Side-chain requirements of a minibinder against a Ruminococcus excisionase-family protein

A protein surface that is rich in positive charge, yet broken up by nonpolar patches, poses an awkward chemical problem: a partner must repay the cost of stripping water from charged groups while also fitting the uncharged ones between them. The site examined here, on a DNA binding domain-containing protein of the excisionase family from Ruminococcus, mixed arginine, lysine and asparagine with tyrosine and leucine across helices, strands and a loop.

Target sequence: MKPTNDYRPLMLPINATAERSGLSAYIIRKWSLDGTIKAIRAGNKIYVNNDSLDEYLNCTSLYTDTEQAVKPISAKLT

Starting minibinder, 88 residues: SSEEILRMHRYELRVSKENIRDKLRQNPNASPAQRRLASEAIARIERESRRFLAAVQRAPQNAERSLNRAPNAFERIYDEFEEAFAAN

In silico complex, binder last:
């Protein structure tokens, strides 16, 4: 299904999240359990908020790119 | 690290067994068959945990790759338990 109003987070199990993101299931589980990314446990399954994962990945840039992540229009003054 | 991997494992083991026990607590009128299903599921979870720990002891360099095998098995065991529980 293709949502037309995408204000609901994309919630996927850990293995599906790993497949979608290209990251290992180990790191997805670690980040879910330690709170680095948002996730819930429904029954005995962990469902990962993939919007939170994508946001985390966008915010964890190399040290040299930190200043540009906030204001790309004017970040290159010096 | 091996210490972090074992800590994560112990957490998942504890949570997985508690989820089965919570099912019983939420169903105080559970039948003897339903209680037997819960006991069997817990035993299966403990066996998978022992399999994981033995594998880590045997080949510690594979611990990170194998970490998800145990919780994946726990998830499968719970799903089978819940389906059988609901059918009784």
């Amino acid at each position: 299904m293709k949502p037309t109003n995408d204000y609901r987070p994309l919630m996927l199990p850990i293995n599906a999240t790993a497949e979608r993101s290209g990251l290992s299931a180990y790191i997805i589980r670690k980040w879910s359990l330690d709170g680095t990314i948002k996730a819930i446990r429904a029954g005995n399954k962990i469902y990962v908020n993939n919007d939170s994962l994508d946001e985390y990945l966008n915010c964890t840039s190399l040290y040299t790119d930190t200043e540009q992540a906030v204001k790309p229009i004017s970040a290159k003054l010096t | 690290s091996s210490e972090e991997i074992l800590r994560m494992h112990r957490y998942e083991l504890r949570v997985s067994k508690e989820n089965i026990r919570d099912k019983l607590r939420q169903n105080p009128n559970a039948s003897p068959a339903q209680r037997r299903l819960a006991s069997e599921a817990i035993a299966r979870i403990e066996r998978e945990s022992r399999r994981f720990l033995a594998a880590v002891q045997r080949a510690p360099q594979n611990a990170e790759r194998s970490l998800n095998r145990a919780p994946n098995a726990f998830e499968r065991i719970y799903d089978e338990f819940e389906e059988a529980f609901a059918a009784n």

All structures and binding outcomes were computed predictions from modelled interfaces, not measurements. Each step introduced a mutation into the baseline, meaning the best design so far. The starting design could not be placed on the target with confidence.

(1) N68E, placed in the starting design, shifted predicted binding favorably. With Asn68 in helix 3 the binder had no reliable pose, whereas Glu68 lay against the target's Ala25 and formed a salt bridge with its Arg29. A longer, negatively charged side chain plausibly supplied an anchor that the neutral amide could not. The variant became the baseline.

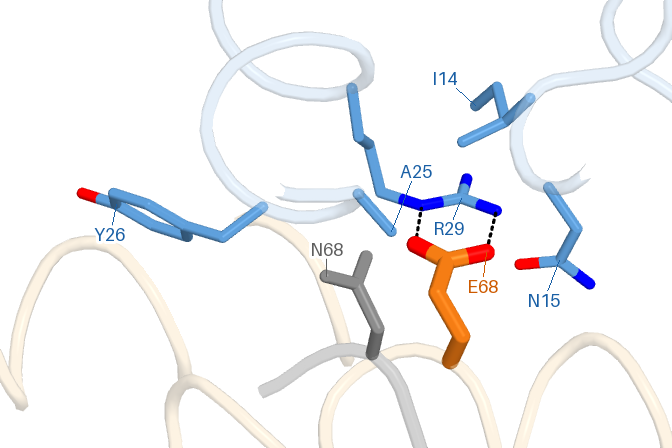
N68E, with the old side chain in gray, the new one in orange and target residues Ile14, Asn15, Ala25, Tyr26 and Arg29 in blue. Each close-up shows one of several predicted models, with close polar atoms joined by dashes; a bond that most other predictions lack is treated as absent in the text.

(2) After R7A, the binder showed about the same predicted affinity as the baseline. Neither arginine nor alanine at this helix 1 position made a steady contact with the target, so the long basic side chain appeared dispensable. The baseline retained Arg7.

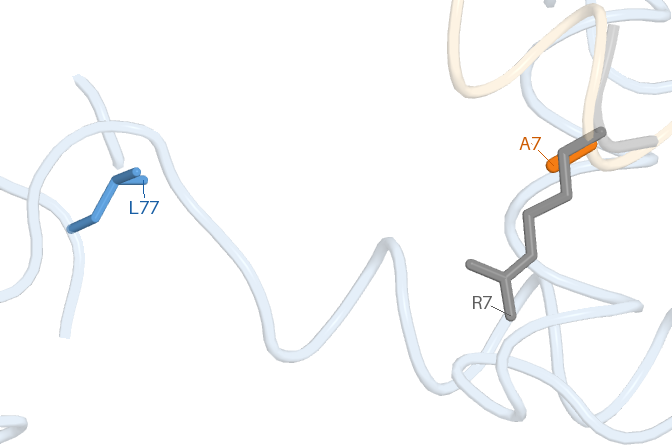
R7A, shown with the target's Leu77.

(3) As for S1Q, the variant was predicted to bind much as the baseline did. Ser1, in the loop at the binder's amino terminus, only grazed the target's Tyr26, and the longer glutamine did no more. The mutation was not kept.

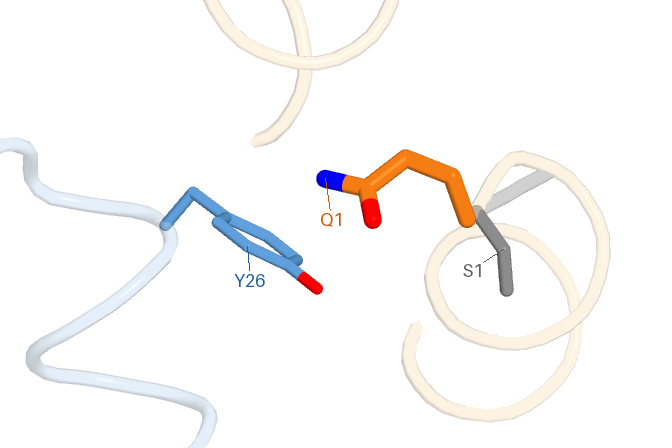
S1Q, shown with the target's Tyr26.

(4) The computed affinity of the R7F variant came out behind that of the baseline. Phe7, like the arginine it replaced, had no lasting contact with the target, so the contacts did not explain the loss. Since alanine had been tolerated, the cause was more likely the added ring than the missing charge. Arg7 stayed.

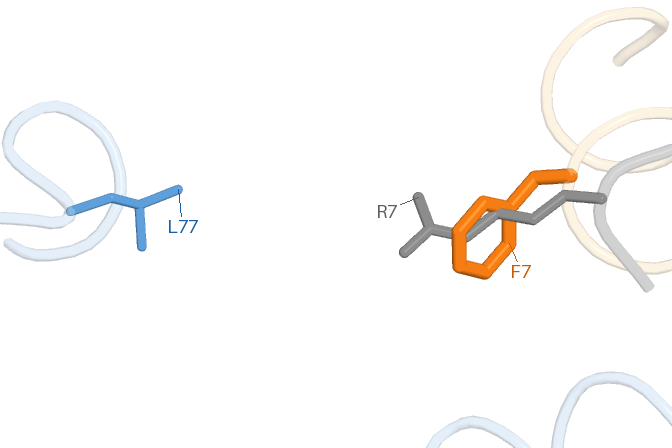
R7F, shown with the target's Leu77.

(5) Modelled binding by the L67R variant trailed that of the baseline. Leu67, in helix 3, had packed against the target's Tyr26 and Arg29, but Arg67 kept only Tyr26. The binder's Glu12 also stopped packing on Arg29, and its Glu64 on Tyr26. New packing of Glu68 on Arg29 and a hydrogen bond from the Phe74 backbone to the target's Asn44 did not compensate. A positive charge so near Arg29 was probably unwelcome, and leucine was retained.

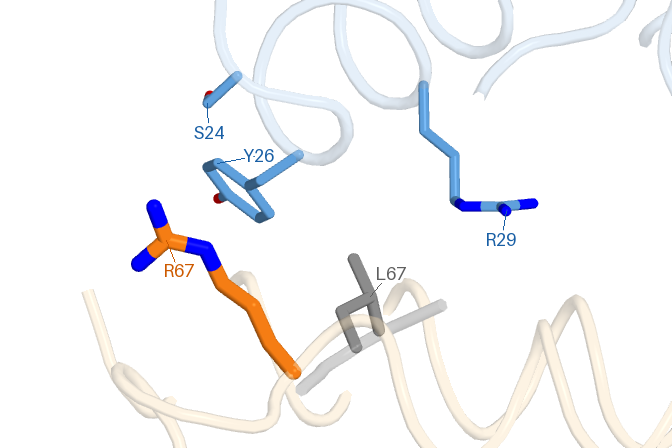
L67R, shown with the target's Ser24, Tyr26 and Arg29.

(6) With R7K, the binder was expected to bind about as before. Lysine preserved the charge and likewise found no stable partner on the target. Position 7 thus accepted small or flexible basic residues without evident benefit, and the baseline was unchanged.

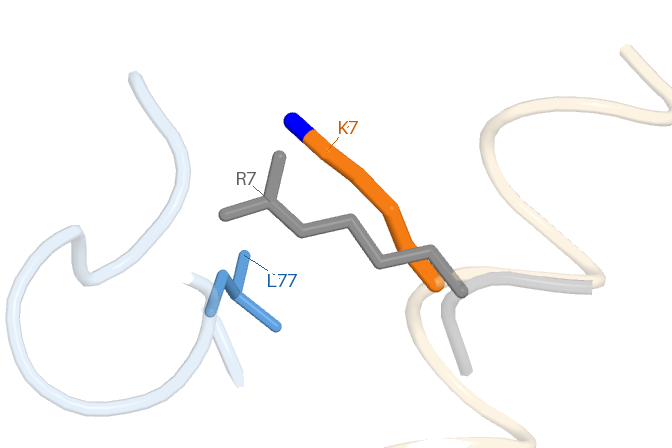
R7K, shown with the target's Leu77.

(7) E68W, introduced into the baseline, shifted predicted binding very unfavorably. Glu68 had rested on the target's Ala25 and paired with Arg29; with tryptophan, no dependable pose remained. The indole could not form a salt bridge and may also have been too bulky. Since asparagine had also left the pose uncertain, the acidic group seemed the likely requirement, and Glu68 stayed.

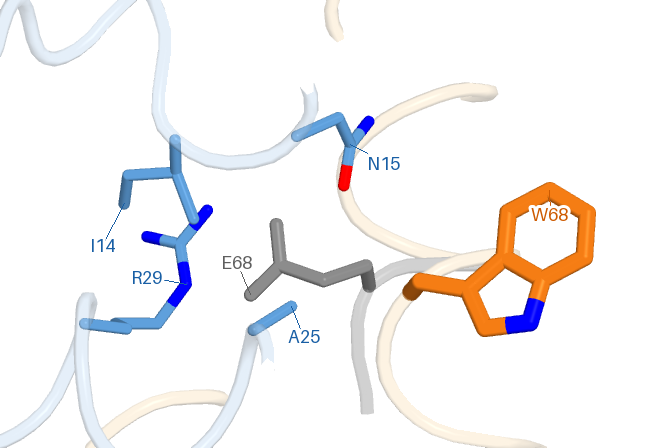
E68W, with the variant laid onto the earlier design's pose beside the target's Ile14, Asn15, Ala25 and Arg29.

(8) After P71S, the binder showed a large gain in predicted affinity. Pro71, in helix 3, had packed on the target's Arg29, which Ser71 only brushed. The new contacts arose elsewhere: the binder's Glu68 now packed on Tyr26 and Arg29, and its Glu12 on Leu33. Proline lacks the backbone amide hydrogen that a helix normally uses, so its removal may have let helix 3 settle more closely against the target. This variant became the baseline.

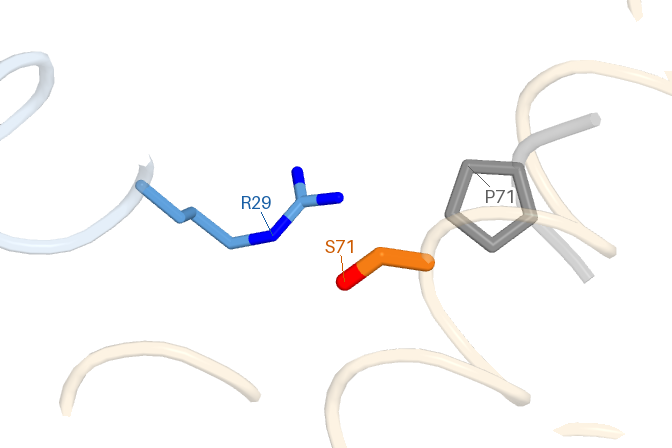
P71S, shown with the target's Arg29.

(9) In the case of Y78H, predicted binding was essentially that of the baseline. Histidine at this helix 3 position lay against the target's loop residue Asn44, as tyrosine had, suggesting that a smaller ring could serve. The binder's Glu4 lost a hydrogen bond to Tyr26 and its Glu12 lost contact with Leu33, at no clear cost. Tyr78 was retained.

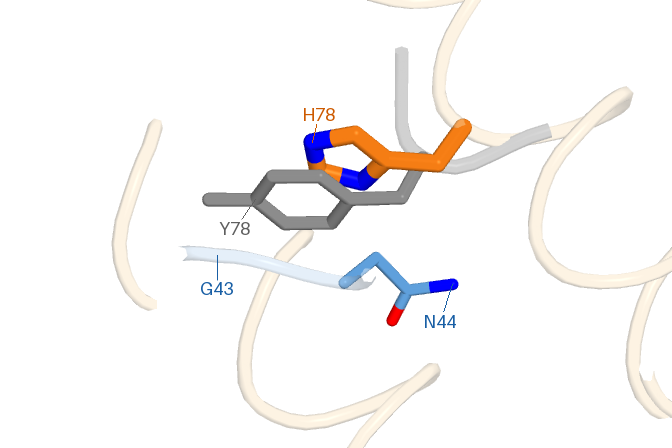
Y78H, shown with the target's Gly43 and Asn44.

(10) The predicted affinity of the I5P variant came out ahead of the baseline. Both isoleucine and proline, near the start of helix 1, packed on the target's Tyr26. Across the interface, however, the binder's Ser71 came to pack on Arg29 and its Glu75 gained a salt bridge to that residue. In exchange, Glu4 gave up its hydrogen bond to Tyr26 and its salt bridge to Lys30, and the Phe74 backbone its hydrogen bond to Asn44. Proline is readily accommodated in a helix's first turn, and its compact ring may have seated the binder better around Arg29. The mutation was carried forward.

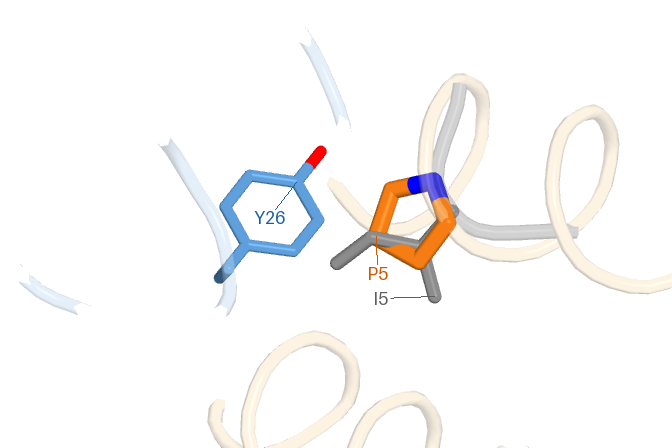
I5P, shown with the target's Tyr26.

(11) Computed binding by the E4A variant resembled that of the baseline. Glu4, in helix 1, had packed on the target's Lys30, whereas alanine made only glancing contact with Tyr26. With its salt bridge already gone, the glutamate apparently contributed little, but it remained in the baseline.

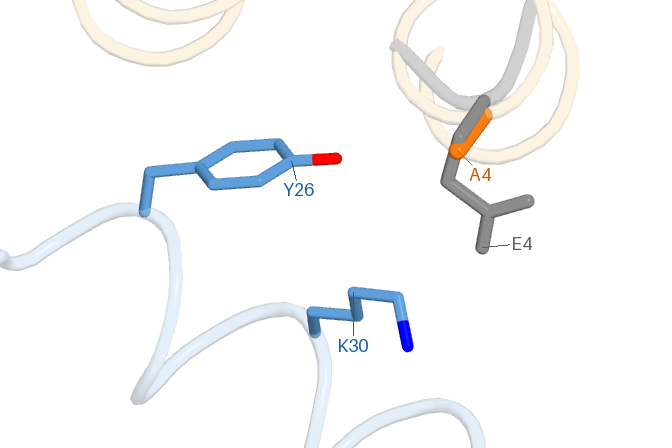
E4A, shown with the target's Tyr26 and Lys30.

(12) With F74M, the binder was predicted to hold the target much as before. Phenylalanine and methionine at this helix 3 position each just skimmed the target's Asn44. So marginal a contact presumably did not distinguish a ring from a flexible nonpolar chain, and Phe74 stayed.

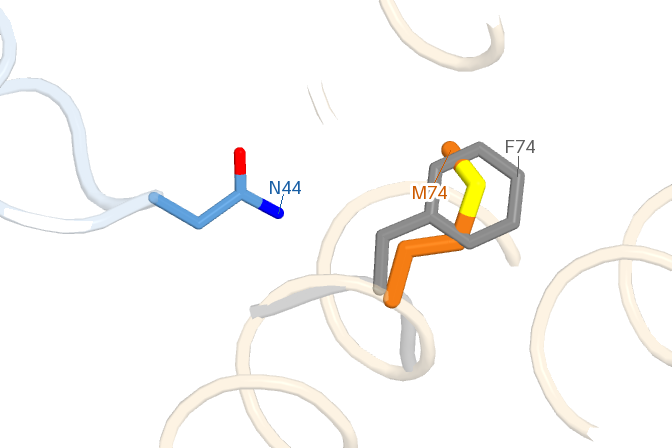
F74M, with the old binder laid onto the new pose beside the target's Asn44.

(13) N19L, placed in the baseline, left predicted binding about where it was. Asn19, in helix 1, had hydrogen-bonded to the target's Asn44 and to the backbone of Gly43. Leucine could do neither, but it packed on Asn44, and the binder's Phe74 backbone regained its hydrogen bond to that residue. These changes may have offset one another. The mutation was not adopted.

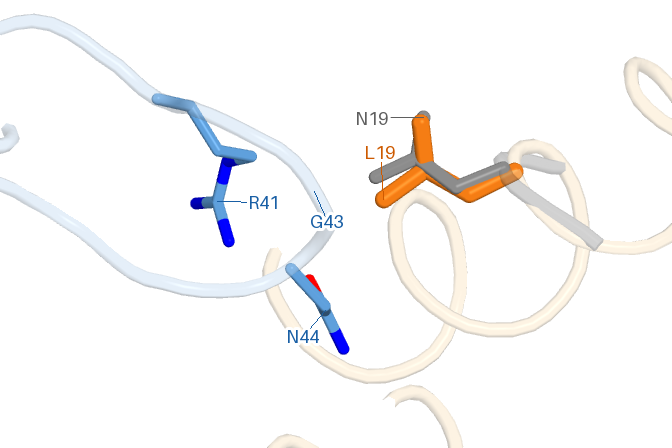
N19L, shown with the target's Arg41, Gly43 and Asn44.

(14) After Y78R, the binder showed a severe loss in predicted affinity. Tyr78 had covered the target's Gly43 and Asn44, and with arginine the complex could no longer be modelled confidently. Histidine had been tolerated in an earlier baseline, so the likely causes were the loss of a flat ring and the arrival of a full positive charge by a loop flanked by Arg41 and Lys45. Tyrosine was kept.

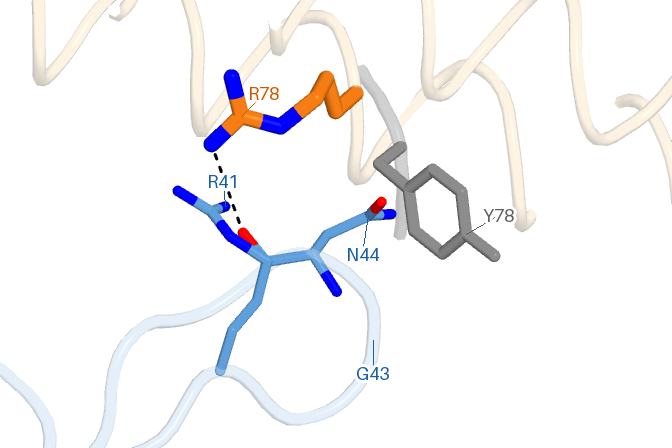
Y78R, shown with the target's Arg41, Gly43 and Asn44.

(15) As for P5L, the variant was predicted to bind more loosely than the baseline. Leucine still packed on the target's Tyr26, but the binder's Glu12 no longer packed on Leu33, nor Ser71 on Arg29, and Ser16 lost its hydrogen bond to Asn44. Glu4 recovered its salt bridge to Lys30 while also approaching the like-charged Asp34 of the target. As with isoleucine, a larger aliphatic residue seemed to position the binder less well than proline, which remained.

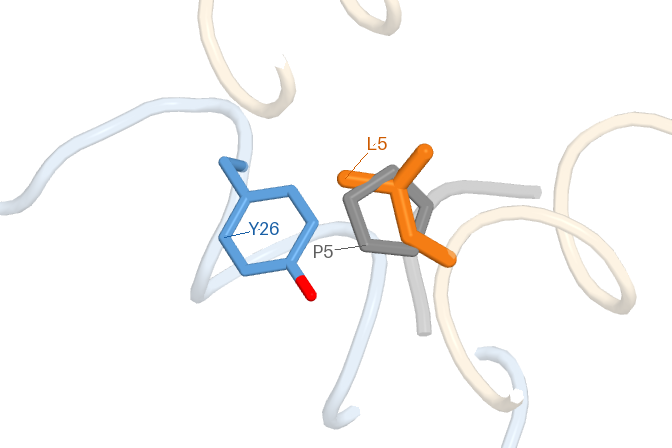
P5L, shown with the target's Tyr26.

(16) The modelled affinity of the E75Y variant came out behind that of the baseline. Glu75, in helix 3, had formed a salt bridge with the target's Arg29 and packed on Lys45. Tyrosine hydrogen-bonded to Arg29 and lay against Arg29, Asn44 and Lys45. Broader packing apparently could not replace charge pairing in so basic a setting, and Glu75 was retained.

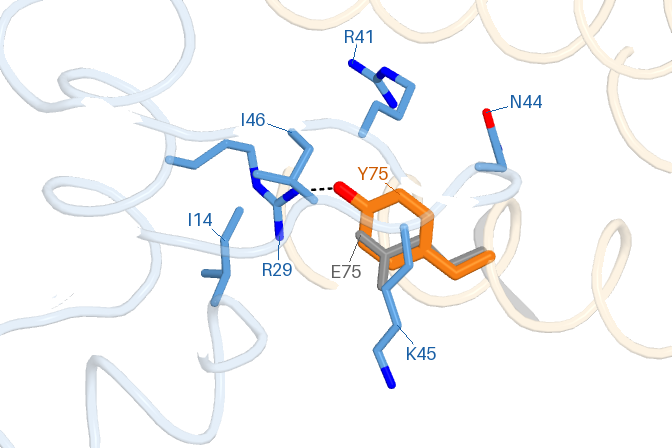
E75Y, shown with the target's Ile14, Arg29, Arg41, Asn44, Lys45 and Ile46.

The best design was therefore the baseline set in step 10, carrying I5P+N68E+P71S. It had a confidently modelled interface and was predicted to bind far better than the starting design.

Final sequence: SSEEPLRMHRYELRVSKENIRDKLRQNPNASPAQRRLASEAIARIERESRRFLAAVQRAPQNAERSLERASNAFERIYDEFEEAFAAN

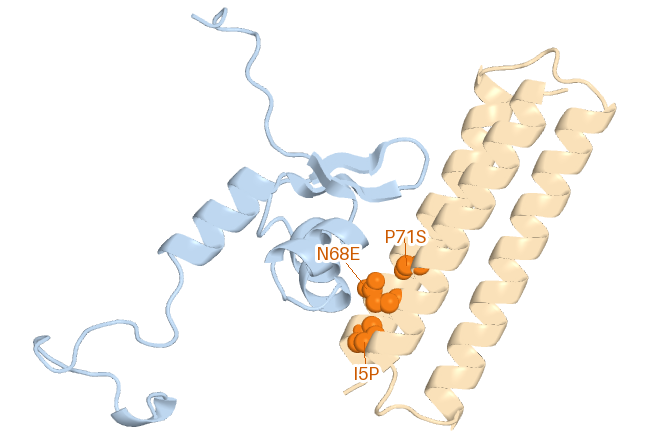
The whole final complex, with the target in pale blue, the binder in pale orange and the side chains that differ from the start as orange spheres.

Above all, the predictions favored acidic side chains around the target's Arg29. The binder's Glu12, Glu68 and Glu75 all formed salt bridges with it, and Glu12 also paired with Arg41. Position 12 was not varied, but glutamate was preferred to asparagine and tryptophan at 68 and to tyrosine at 75.

Beside these charges, the models favored nonpolar packing on the target's Tyr26, supplied by Pro5 and Leu67. The binder's Met8 spanned Tyr26, Arg29, Lys30 and Leu33, while Tyr11 lay on Leu33 and Val15 on Arg41, although these residues went untested. At the target's Gly43 and Asn44 loop, a ring at position 78, tyrosine or histidine, was suitable, and position 19 could offer either hydrogen bonds or packing. Proline was favored at the start of helix 1, but serine was much preferred to it at position 71 within helix 3.

Positions 1, 4 and 74 were indifferent to the replacements tried. The predictions argued against arginine at 67 or 78, aromatic residues in place of Glu68 or Glu75, isoleucine or leucine at 5 and, for reasons the contacts did not reveal, phenylalanine at 7.